The starting design was an antibody Fv modelled against a YopX protein domain-containing protein.

Target sequence, possibly a single domain: MKGDYVKLSEILIGYEKGMYKDGDVFLYQNDTSMQAMLQFGDLVWRDDQVAVSCKNISRDIWAYKERLKNPARYSS

Starting design: VH: QVQLVQSGAEVKKPGASVKVSCKASGYTFTYYGIHWVRQAPGQGLEWMGRIFPINDNTKYAPRLQDRVTMTRDTSTSTVYMELSSLRSEDTAVYYCAREGDLSLDYWGQGTTVTVSS VL: DVVMTQSPLSLPVTLGQPASISCKSSQSVQDSYGDNYLNWFQQRPGQSPRRLIYWVSDRASGVPDRFSGSGSGTDFTLKISRVEAEDVGVYYCMQNLQFPHTFGQGTRLEIK

Folding the sequences together gives this model.
């Protein structure tokens, strides 16, 4: 089984397979100031809702943080 | 079972370097970060830094940044911590710890490093 | 650096009685989304530290339910509802919101 840390490709594939859902939050490189959330199948930065770049789908690591209970409350 | 097994005790002189190893088993090595924490005799815990074995990404405590280097060997599931220009105040037990659930969930047995003239 | 301050530093307790340890941070350990990055560790005499609690209040696997954590922002508490002999040791809080991660100075729990 995968641990807490996943590649961007694994997040995207996991969403397609139902392992991840809208409202799942990940930290980029374990940096608490760089958080992204799945929203309608896209991974978006929580602070500005800009889509995360797909340039580093296999190199950079993401840490699963949590699943938000009410993801619509946090969208802009 | 998750285990972190560290190398044996070291005795060093001021100005030397020490390299401590931490061998991981019982989990997929590249899926978790490894942190180093030290404890001087009779003192509390000091975070030194961490490494992500998957991509060699490191973060060091600013106090130690000029003297600490963390590396890994994925073929042996081993992380190394090297501390250079040793001083007597570097005498401590050095722990490696795995990061799981954004916390330090498993700890090694510790490695005593003694720096004396 | 975020300074973590524990009180008391020494905590003698009668077996079967409750214990409470305070941890206060010099800055909030809460991120901009309201989550608090606070952990508690136990170090028994002669042993490595062991995780007790993460995310303020989540117990680690194998930790008895007599241990509980609470708090937010800058003020956090570890409680032991009924102290047992095996609880002797030093307890540390740690913040991992910011680098460097920082520990409290420790609280030594002993049976009187």
């Amino acid at each position: 089984m995968k641990g807490d840390y996943v590649k961007l490709s694994e997040i995207l594939i996991g969403y397609e397979k139902g392992m991840y859902k809208d409202g799942d939050v990940f930290l980029y490189q374990n940096d608490t100031s760089m958080q992204a959330m799945l929203q309608f199948g896209d991974l978006v930065w929580r602070d500005d809702q800009v889509a995360v770049s797909c340039k580093n789908i296999s190199r950079d690591i993401w840490a699963y943080k949590e699943r938000l209970k009410n993801p619509a409350r946090y969208s802009s | 079972q998750v285990q972190l097994v560290q190398s044996g005790a070291e005795v060093k002189k001021p100005g030397a370097s020490v390299k401590v190893s931490c061998k991981a088993s019982g989990y997929t090595f590249t899926y978790y970060g490894i942190h180093w924490v030290r404890q001087a005799p009779g003192q509390g815990l000091e975070w030194m830094g961490r490494i992500f074995p998957i991509n060699d990404n490191t973060k060091y405590a600013p106090r130690l940044q000029d003297r600490v280097t963390m590396t890994r060997d994925t073929s042996t599931s081993t992380v190394y911590m090297e501390l250079s220009s040793l001083r007597s105040e570097d005498t401590a037990v050095y722990y490696c710890a795995r990061e799981g659930d954004l916390s330090l969930d498993y700890w090694g047995q510790g490695t005593t490093v003694t720096v004396s003239s | 650096d975020v300074v973590m301050t524990q009180s008391p530093l020494s905590l003698p307790v009668t077996l079967g009685q409750p214990a409470s340890i305070s941890c206060k941070s010099s800055q909030s350990v809460q991120d901009s989304y309201g989550d608090n990055y606070l952990n508690w560790f136990q170090q028994r005499p002669g042993q490595s530290p062991r995780r007790l609690i993460y995310w303020v209040s989540d117990r680690a696997s194998g930790v008895p339910d007599r241990f509980s954590g609470s708090g937010s922002g800058t003020d956090f508490t570890l409680k032991i509802s009924r102290v047992e002999a095996e609880d002797v040791g030093v307890y540390y809080c740690m913040q991992n919101l910011q680098f460097p991660h920082t520990f409290g100075q420790g609280t030594r729990l002993e049976i009187k």

Structures and outcomes were computed, not measured: each effect reflects how a predictive model rated the interface. H: and L: mark the binder's heavy and light chains, and unprefixed residues belong to the target. Numbering is sequential along each chain rather than by an antibody scheme.

In the heavy chain, H:Phe52 lay against Gln29 and Asn30, H:Glu99 hydrogen-bonded to Tyr5 and Asn30, and H:Leu102 rested on Leu27 and Ala63. The light chain met Thr32, Gln35 and Arg46, and gathered L:Asp31, L:Asp35 and L:Trp55 around Lys65. This design was the first parent sequence, the running best against which a trial was compared.

## Trial 1

L:p.Asp31Tyr was strongly disfavored by the calculation. The CDR-L1 aspartate had hydrogen-bonded to Gln35 and formed a salt bridge with Lys65, whereas the variant could not be placed reliably. A bulky, neutral ring probably could not stand in for a compact carboxylate beside the lysine.

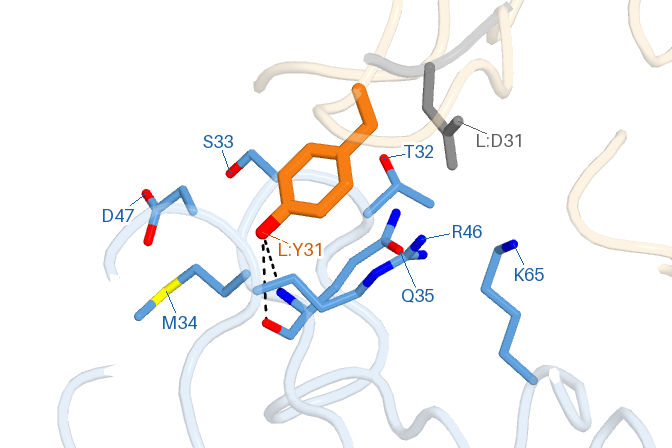
L:p.Asp31Tyr near Gln35 and Lys65, with the old side chain gray, the new one orange and target residues blue. Each close-up shows one of several predicted models, with close polar atoms joined by dashes; only those that persist from model to model count as bonds in the text.

## Trial 2

With H:p.Asn55Trp, the design was heavily disfavored. The CDR-H2 asparagine had only grazed Gln29 and Arg59, yet tryptophan left no dependable model of the complex. A lightly engaged position may still lack room for an indole.

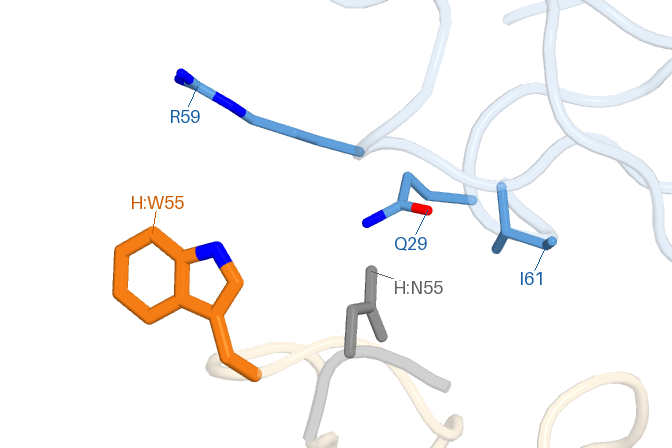
H:p.Asn55Trp near Gln29, Arg59 and Ile61, overlaid on the parent's pose.

## Trial 3

L:p.Tyr33Gln was disfavored by a wide margin. The tyrosine had lain against Gln35 and Arg46, and without it the binder's placement became uncertain. Flexible glutamine presumably lacked the broad surface that the ring offered these long side chains.

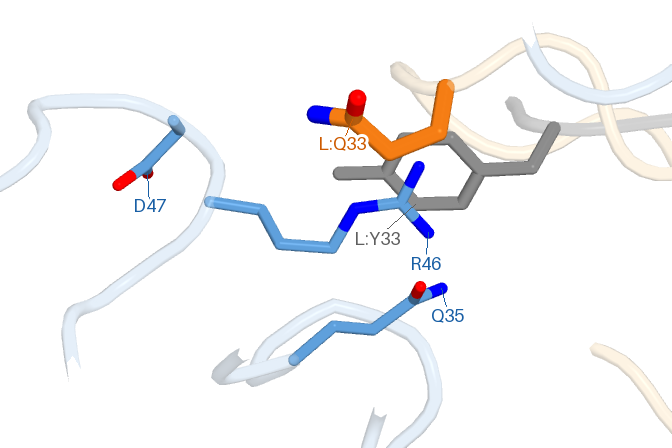
L:p.Tyr33Gln beside Gln35, Arg46 and Asp47.

## Trial 4

H:p.Tyr31Trp + H:p.Asp101Glu + H:p.Leu102Ile was strongly disfavored. Previously, H:Tyr31 had brushed Tyr5, H:Asp101 had made a backbone hydrogen bond to Asp4 despite their like charges, and H:Leu102 had touched Leu27 and Ala63. No trustworthy pose emerged, so the effects of a larger ring, a longer acid and altered branching could not be separated.

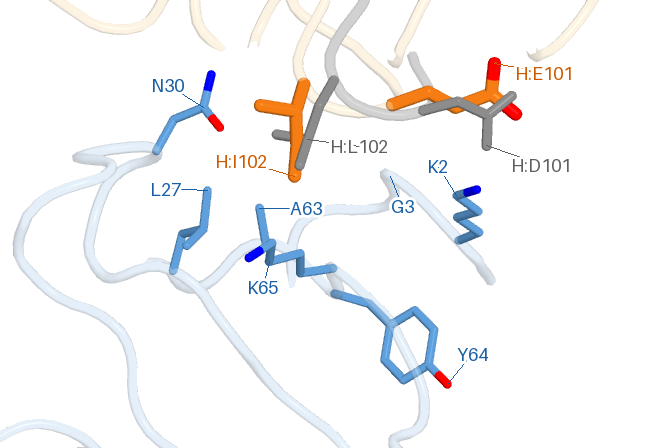
H:p.Asp101Glu + H:p.Leu102Ile near Gly3, Leu27 and Ala63.

## Trial 5

H:p.Arg50Glu + H:p.Phe52Arg + L:p.Leu97Lys was disfavored by the calculation. H:Glu50 lost the arginine's hydrogen bond to the Gln29 backbone, although H:Arg52 took it over while leaning on Tyr5 and Gln29. L:Lys97 kept the backbone bond to Thr32 but not the leucine's packing. A new backbone bond between H:Tyr31 and Tyr5 apparently did not make up for exchanging hydrophobic side chains for charged ones.

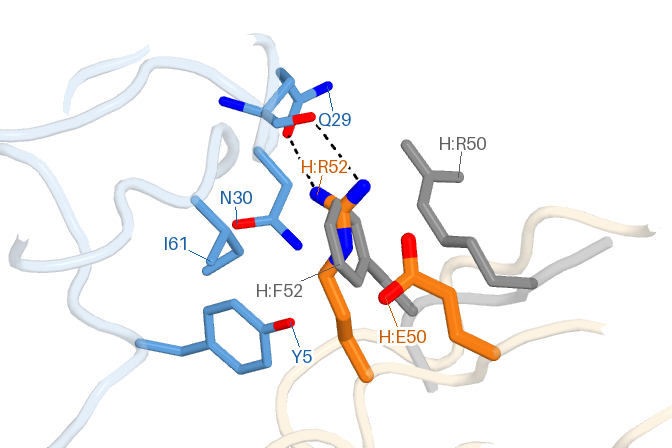
H:p.Arg50Glu + H:p.Phe52Arg around Tyr5, Gln29 and Asn30.

## Trial 6

H:p.Asn57Asp was favored and entered the parent sequence. A marginal contact between this CDR-H2 position and Gln29 became a hydrogen bond, plausibly because a carboxylate is a good acceptor for the glutamine amide. Elsewhere, H:Tyr31 gained contact with Val6, and H:Asn55 bonded to the Arg59 backbone.

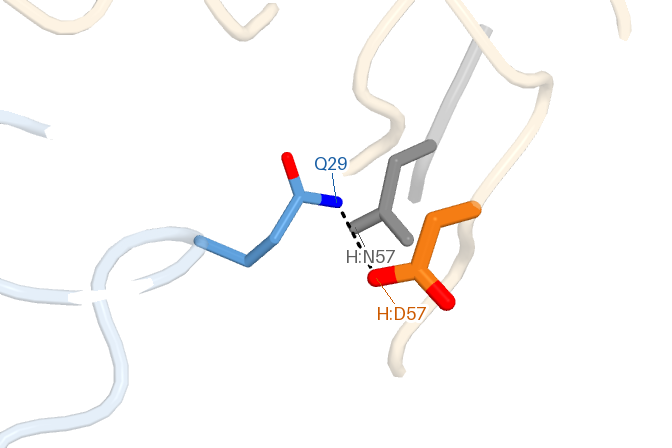
H:p.Asn57Asp beside Gln29.

## Trial 7

H:p.Tyr32Phe + H:p.Leu102Met + L:p.Tyr33Gln was sharply disfavored. The ring at H:32 moved from Tyr5 to Asp4. H:Met102 kept Leu27 and reached Lys65, but lost Ala63 and a backbone bond to Tyr5. L:Gln33 retained Arg46 and bonded to Asp47 while leaving Gln35. A salt bridge between L:Asp58 and Lys2 also disappeared. The glutamine, already costly alone, probably contributed.

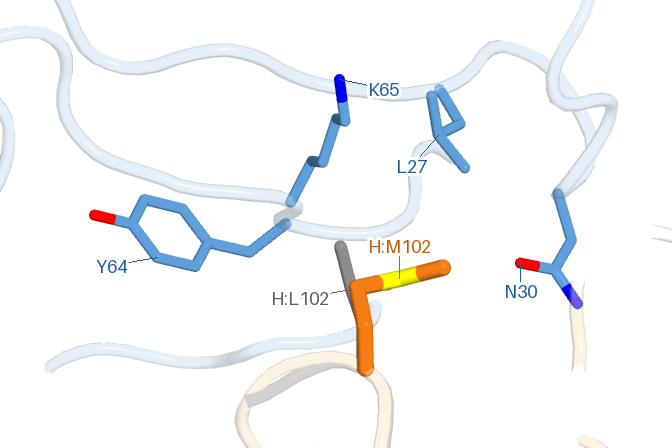
H:p.Leu102Met near Leu27 and Lys65, with the parent overlaid on the new pose.

## Trial 8

H:p.Tyr31Leu was strongly disfavored by the calculation. In the current parent sequence, this CDR-H1 tyrosine lay across Tyr5, Val6, Lys7, Glu10 and Ile61 and hydrogen-bonded to Glu10. Leucine merely skimmed Tyr5 and Ile61, and CDR-H2 lost contacts with Asn30 and Arg59. The shorter, nonpolar side chain seemed unable to span the patch.

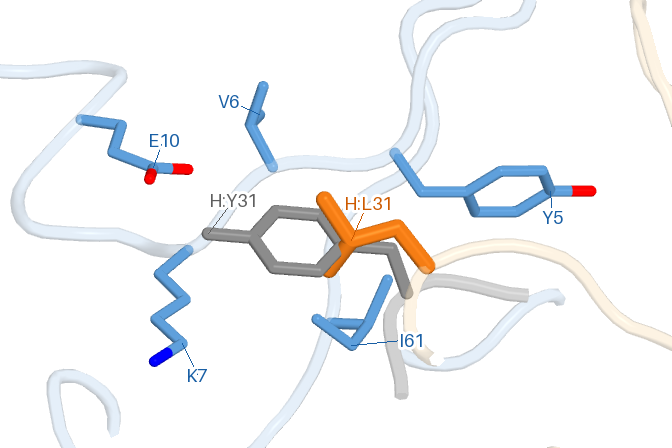
H:p.Tyr31Leu against Tyr5, Lys7, Glu10 and Ile61.

## Trial 9

For L:p.Tyr37His, the calculation heavily disfavored the variant. Tyrosine had rested on Thr32 and hydrogen-bonded to Gln35, while histidine yielded no reliable arrangement. Its smaller ring can form hydrogen bonds, but may have fallen short of where the hydroxyl reached.

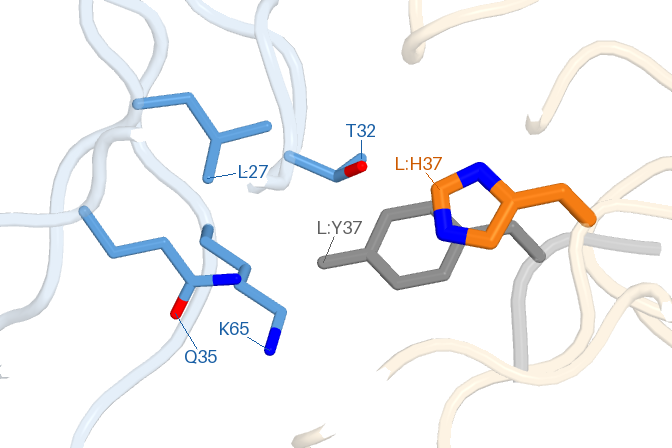
L:p.Tyr37His near Thr32, Gln35 and Lys65.

## Trial 10

L:p.Trp55Glu was essentially neutral and was not kept. The CDR-L2 position exchanged packing against Lys65 for a salt bridge with Lys2, while H:Arg50 lost its bond to Asn30 and H:Leu102 left Ala63. The new charge pair may have roughly offset those losses.

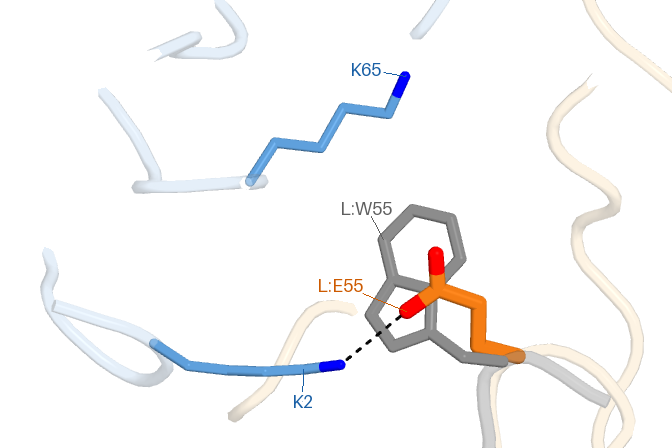
L:p.Trp55Glu with Lys2 and Lys65.

## Trial 11

H:p.Glu99Asp was favored by the calculation and carried forward. The shorter CDR-H3 acid kept the hydrogen bonds to Tyr5 and Asn30 but no longer packed against Tyr5. H:Phe52 shifted from Asn30 onto Tyr5 and Ile61, H:Asn55 bonded to Tyr28, and H:Arg50 lost its bonds to Gln29 and Asn30. Removing a methylene may have let the neighboring loop settle more favorably.

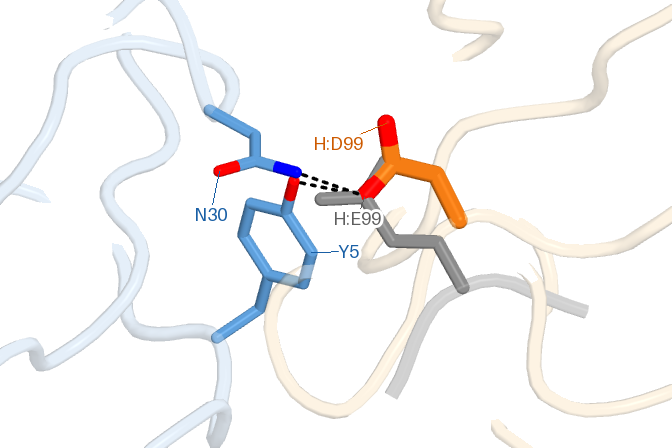
H:p.Glu99Asp beside Tyr5 and Asn30.

## Trial 12

H:p.Leu102Phe was disfavored. The leucine by now lay against Lys2 and Gly3. Phenylalanine spread over Gly3, Leu27, Ala63, Tyr64 and Lys65 and made a backbone bond to Tyr5. However, H:Phe52 lost Tyr5 and H:Asn55 lost Tyr28, suggesting that broader local contact came at the expense of CDR-H2.

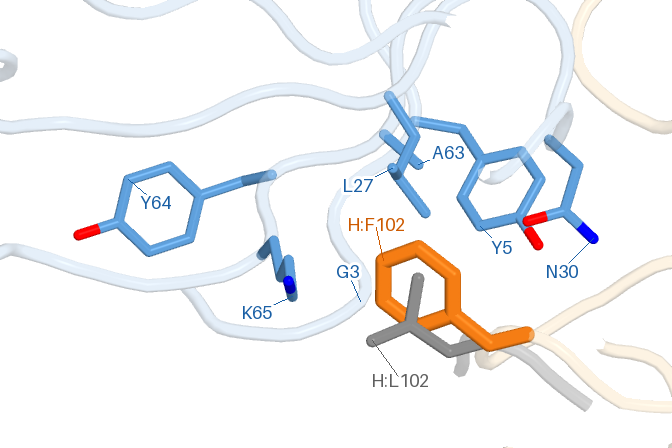
H:p.Leu102Phe among Gly3, Leu27, Tyr64 and Lys65.

## Trial 13

H:p.Asp99Glu + H:p.Gly100Asp + L:p.Asp58Phe was disfavored by a large margin. The set reversed the gain at H:99, put an acid where glycine had just reached Tyr5, and removed the L:Asp58 salt bridge to Lys2. No credible pose remained. Since earlier designs had accommodated H:Glu99, the reversal alone seemed an insufficient explanation.

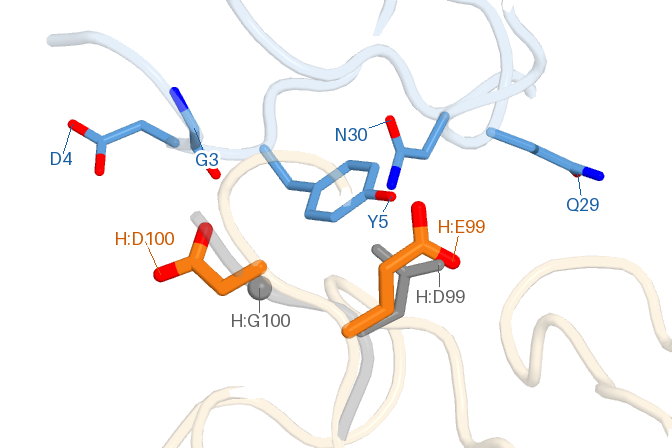
H:p.Asp99Glu + H:p.Gly100Asp near Asp4, Tyr5 and Asn30, overlaid on the parent's pose.

## Trial 14

H:p.Asp101Asn + H:p.Leu102Phe + L:p.Leu97His was favored, and all three substitutions joined the parent sequence. H:Asn101 made little contact but removed a negative charge near Asp4. H:Phe102 kept Lys2 and Gly3, added Tyr64 and Lys65, and made a backbone bond to Asn30. L:His97 supplemented the backbone bond to Thr32 with a further hydrogen bond. Because phenylalanine alone had been disfavored, one or both companions evidently mattered, perhaps through relieved repulsion or better anchoring.

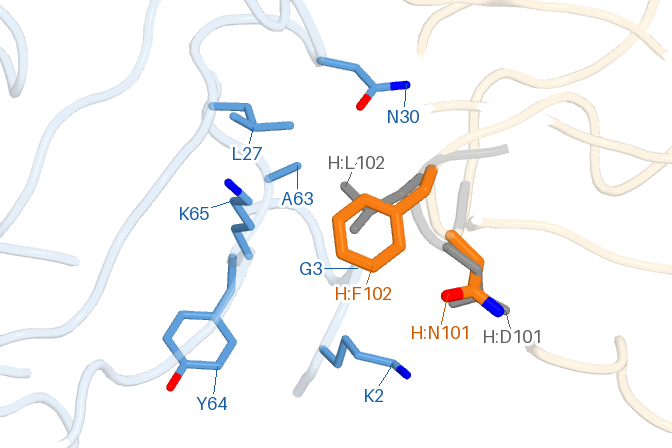
H:p.Asp101Asn + H:p.Leu102Phe near Lys2, Gly3, Asn30, Tyr64 and Lys65.

## Trial 15

L:p.Phe99Tyr left the calculated result about level and was not adopted. The CDR-L3 phenylalanine had only grazed the target's Asp31, and tyrosine added just a faint contact with Gln29. The hydroxyl apparently found no useful partner.

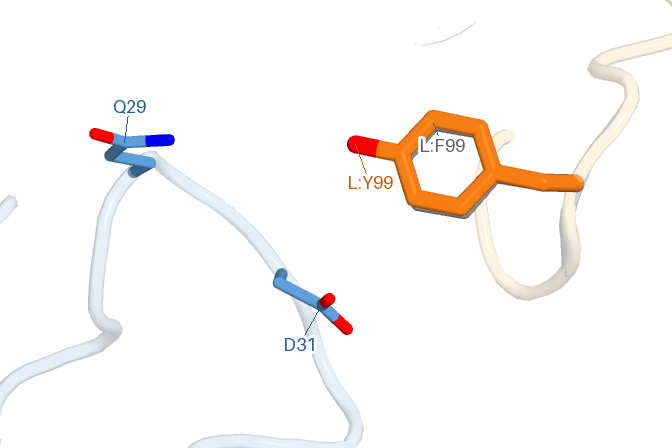
L:p.Phe99Tyr near the target's Gln29 and Asp31.

## Trial 16

H:p.Phe52Ile was strongly disfavored by the calculation. Isoleucine kept Gln29 and Ile61 but traded Tyr5 for Asn30. Hydrogen bonds appeared elsewhere, yet H:Ile54 left Ile61, H:Asn55 lost Tyr28, and H:Asp57 no longer packed against Gln29. The flat ring probably organized this loop in a way that a branched side chain could not.

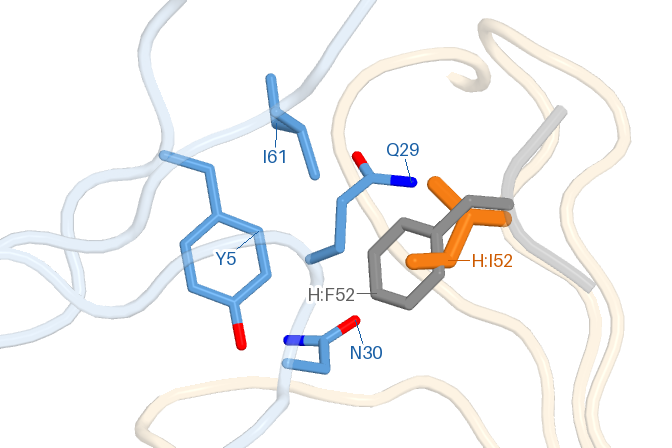
H:p.Phe52Ile among Tyr5, Gln29, Asn30 and Ile61.

## Trial 17

L:p.Tyr33Phe was neither favored nor disfavored, so tyrosine stayed. Phenylalanine preserved the packing against Gln35 and Arg46. Taken with the glutamine result, this suggested that the ring mattered here and the hydroxyl was dispensable.

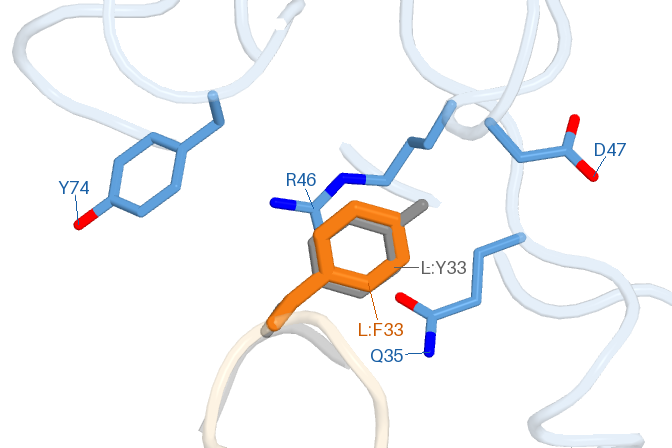
L:p.Tyr33Phe beside Gln35 and Arg46.

## Trial 18

H:p.Tyr31Phe was disfavored by the calculation. The ring still met Lys7 and Ile61, but lost its packing with Tyr5 and Glu10 along with the hydrogen bond to Glu10. At this tyrosine, the hydroxyl appeared to hold the ring in place.

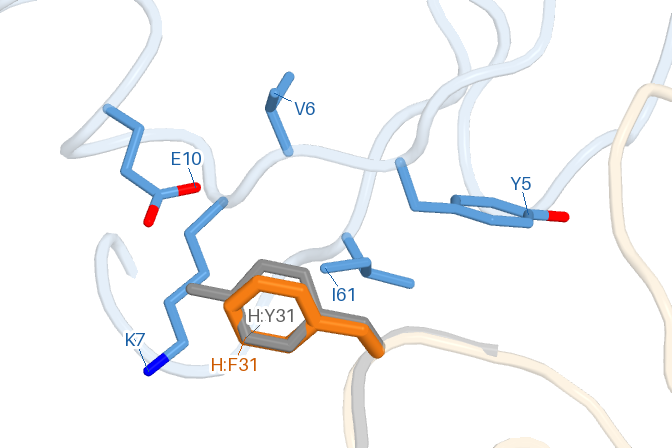
H:p.Tyr31Phe near Tyr5, Lys7, Glu10 and Ile61.

## Final design and target preferences

The best design came from trial 14 and carried H:p.Asn57Asp + H:p.Glu99Asp + H:p.Asp101Asn + H:p.Leu102Phe + L:p.Leu97His. It was strongly favored over the start, with a confidently predicted interface.

Final design: VH: QVQLVQSGAEVKKPGASVKVSCKASGYTFTYYGIHWVRQAPGQGLEWMGRIFPINDDTKYAPRLQDRVTMTRDTSTSTVYMELSSLRSEDTAVYYCARDGNFSLDYWGQGTTVTVSS VL: DVVMTQSPLSLPVTLGQPASISCKSSQSVQDSYGDNYLNWFQQRPGQSPRRLIYWVSDRASGVPDRFSGSGSGTDFTLKISRVEAEDVGVYYCMQNHQFPHTFGQGTRLEIK

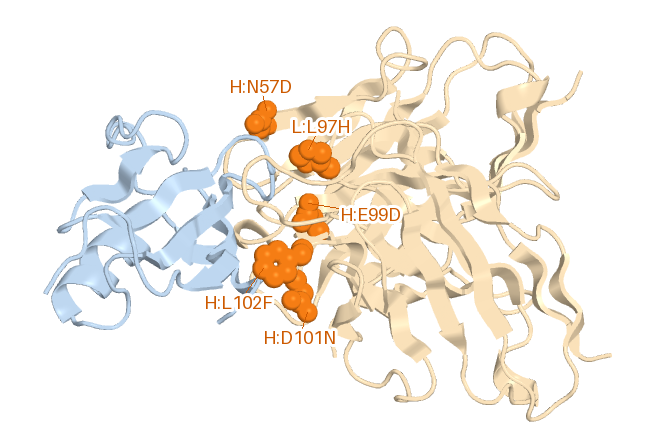
The final complex, with the target pale blue, the binder pale orange and side chains that differ from the start as orange spheres.

In the heavy chain, the predictions favored aromatic rings over Tyr5 and Ile61: tyrosine at H:31, which also bonded to Glu10, and phenylalanine at H:52. They favored short acids at H:57, facing Gln29, and H:99, facing Tyr5 and Asn30. Phenylalanine at H:102 was favored only in company with neutral H:Asn101 and hydrogen-bonding L:His97.

In the light chain, they favored aspartate at L:31 and tyrosine at L:37 toward Gln35 and Lys65, and either tyrosine or phenylalanine at L:33 against Arg46. L:Asp35 and L:Asp58 paired with Lys65 and Lys2, respectively, though neither was tested alone. L:55 tolerated glutamate, and L:99 tolerated tyrosine.

The predictions argued against replacing the rings at H:31, H:52, L:33 or L:37 with smaller side chains, removing the H:Tyr31 hydroxyl, or placing bulky aromatics at H:55 or L:31.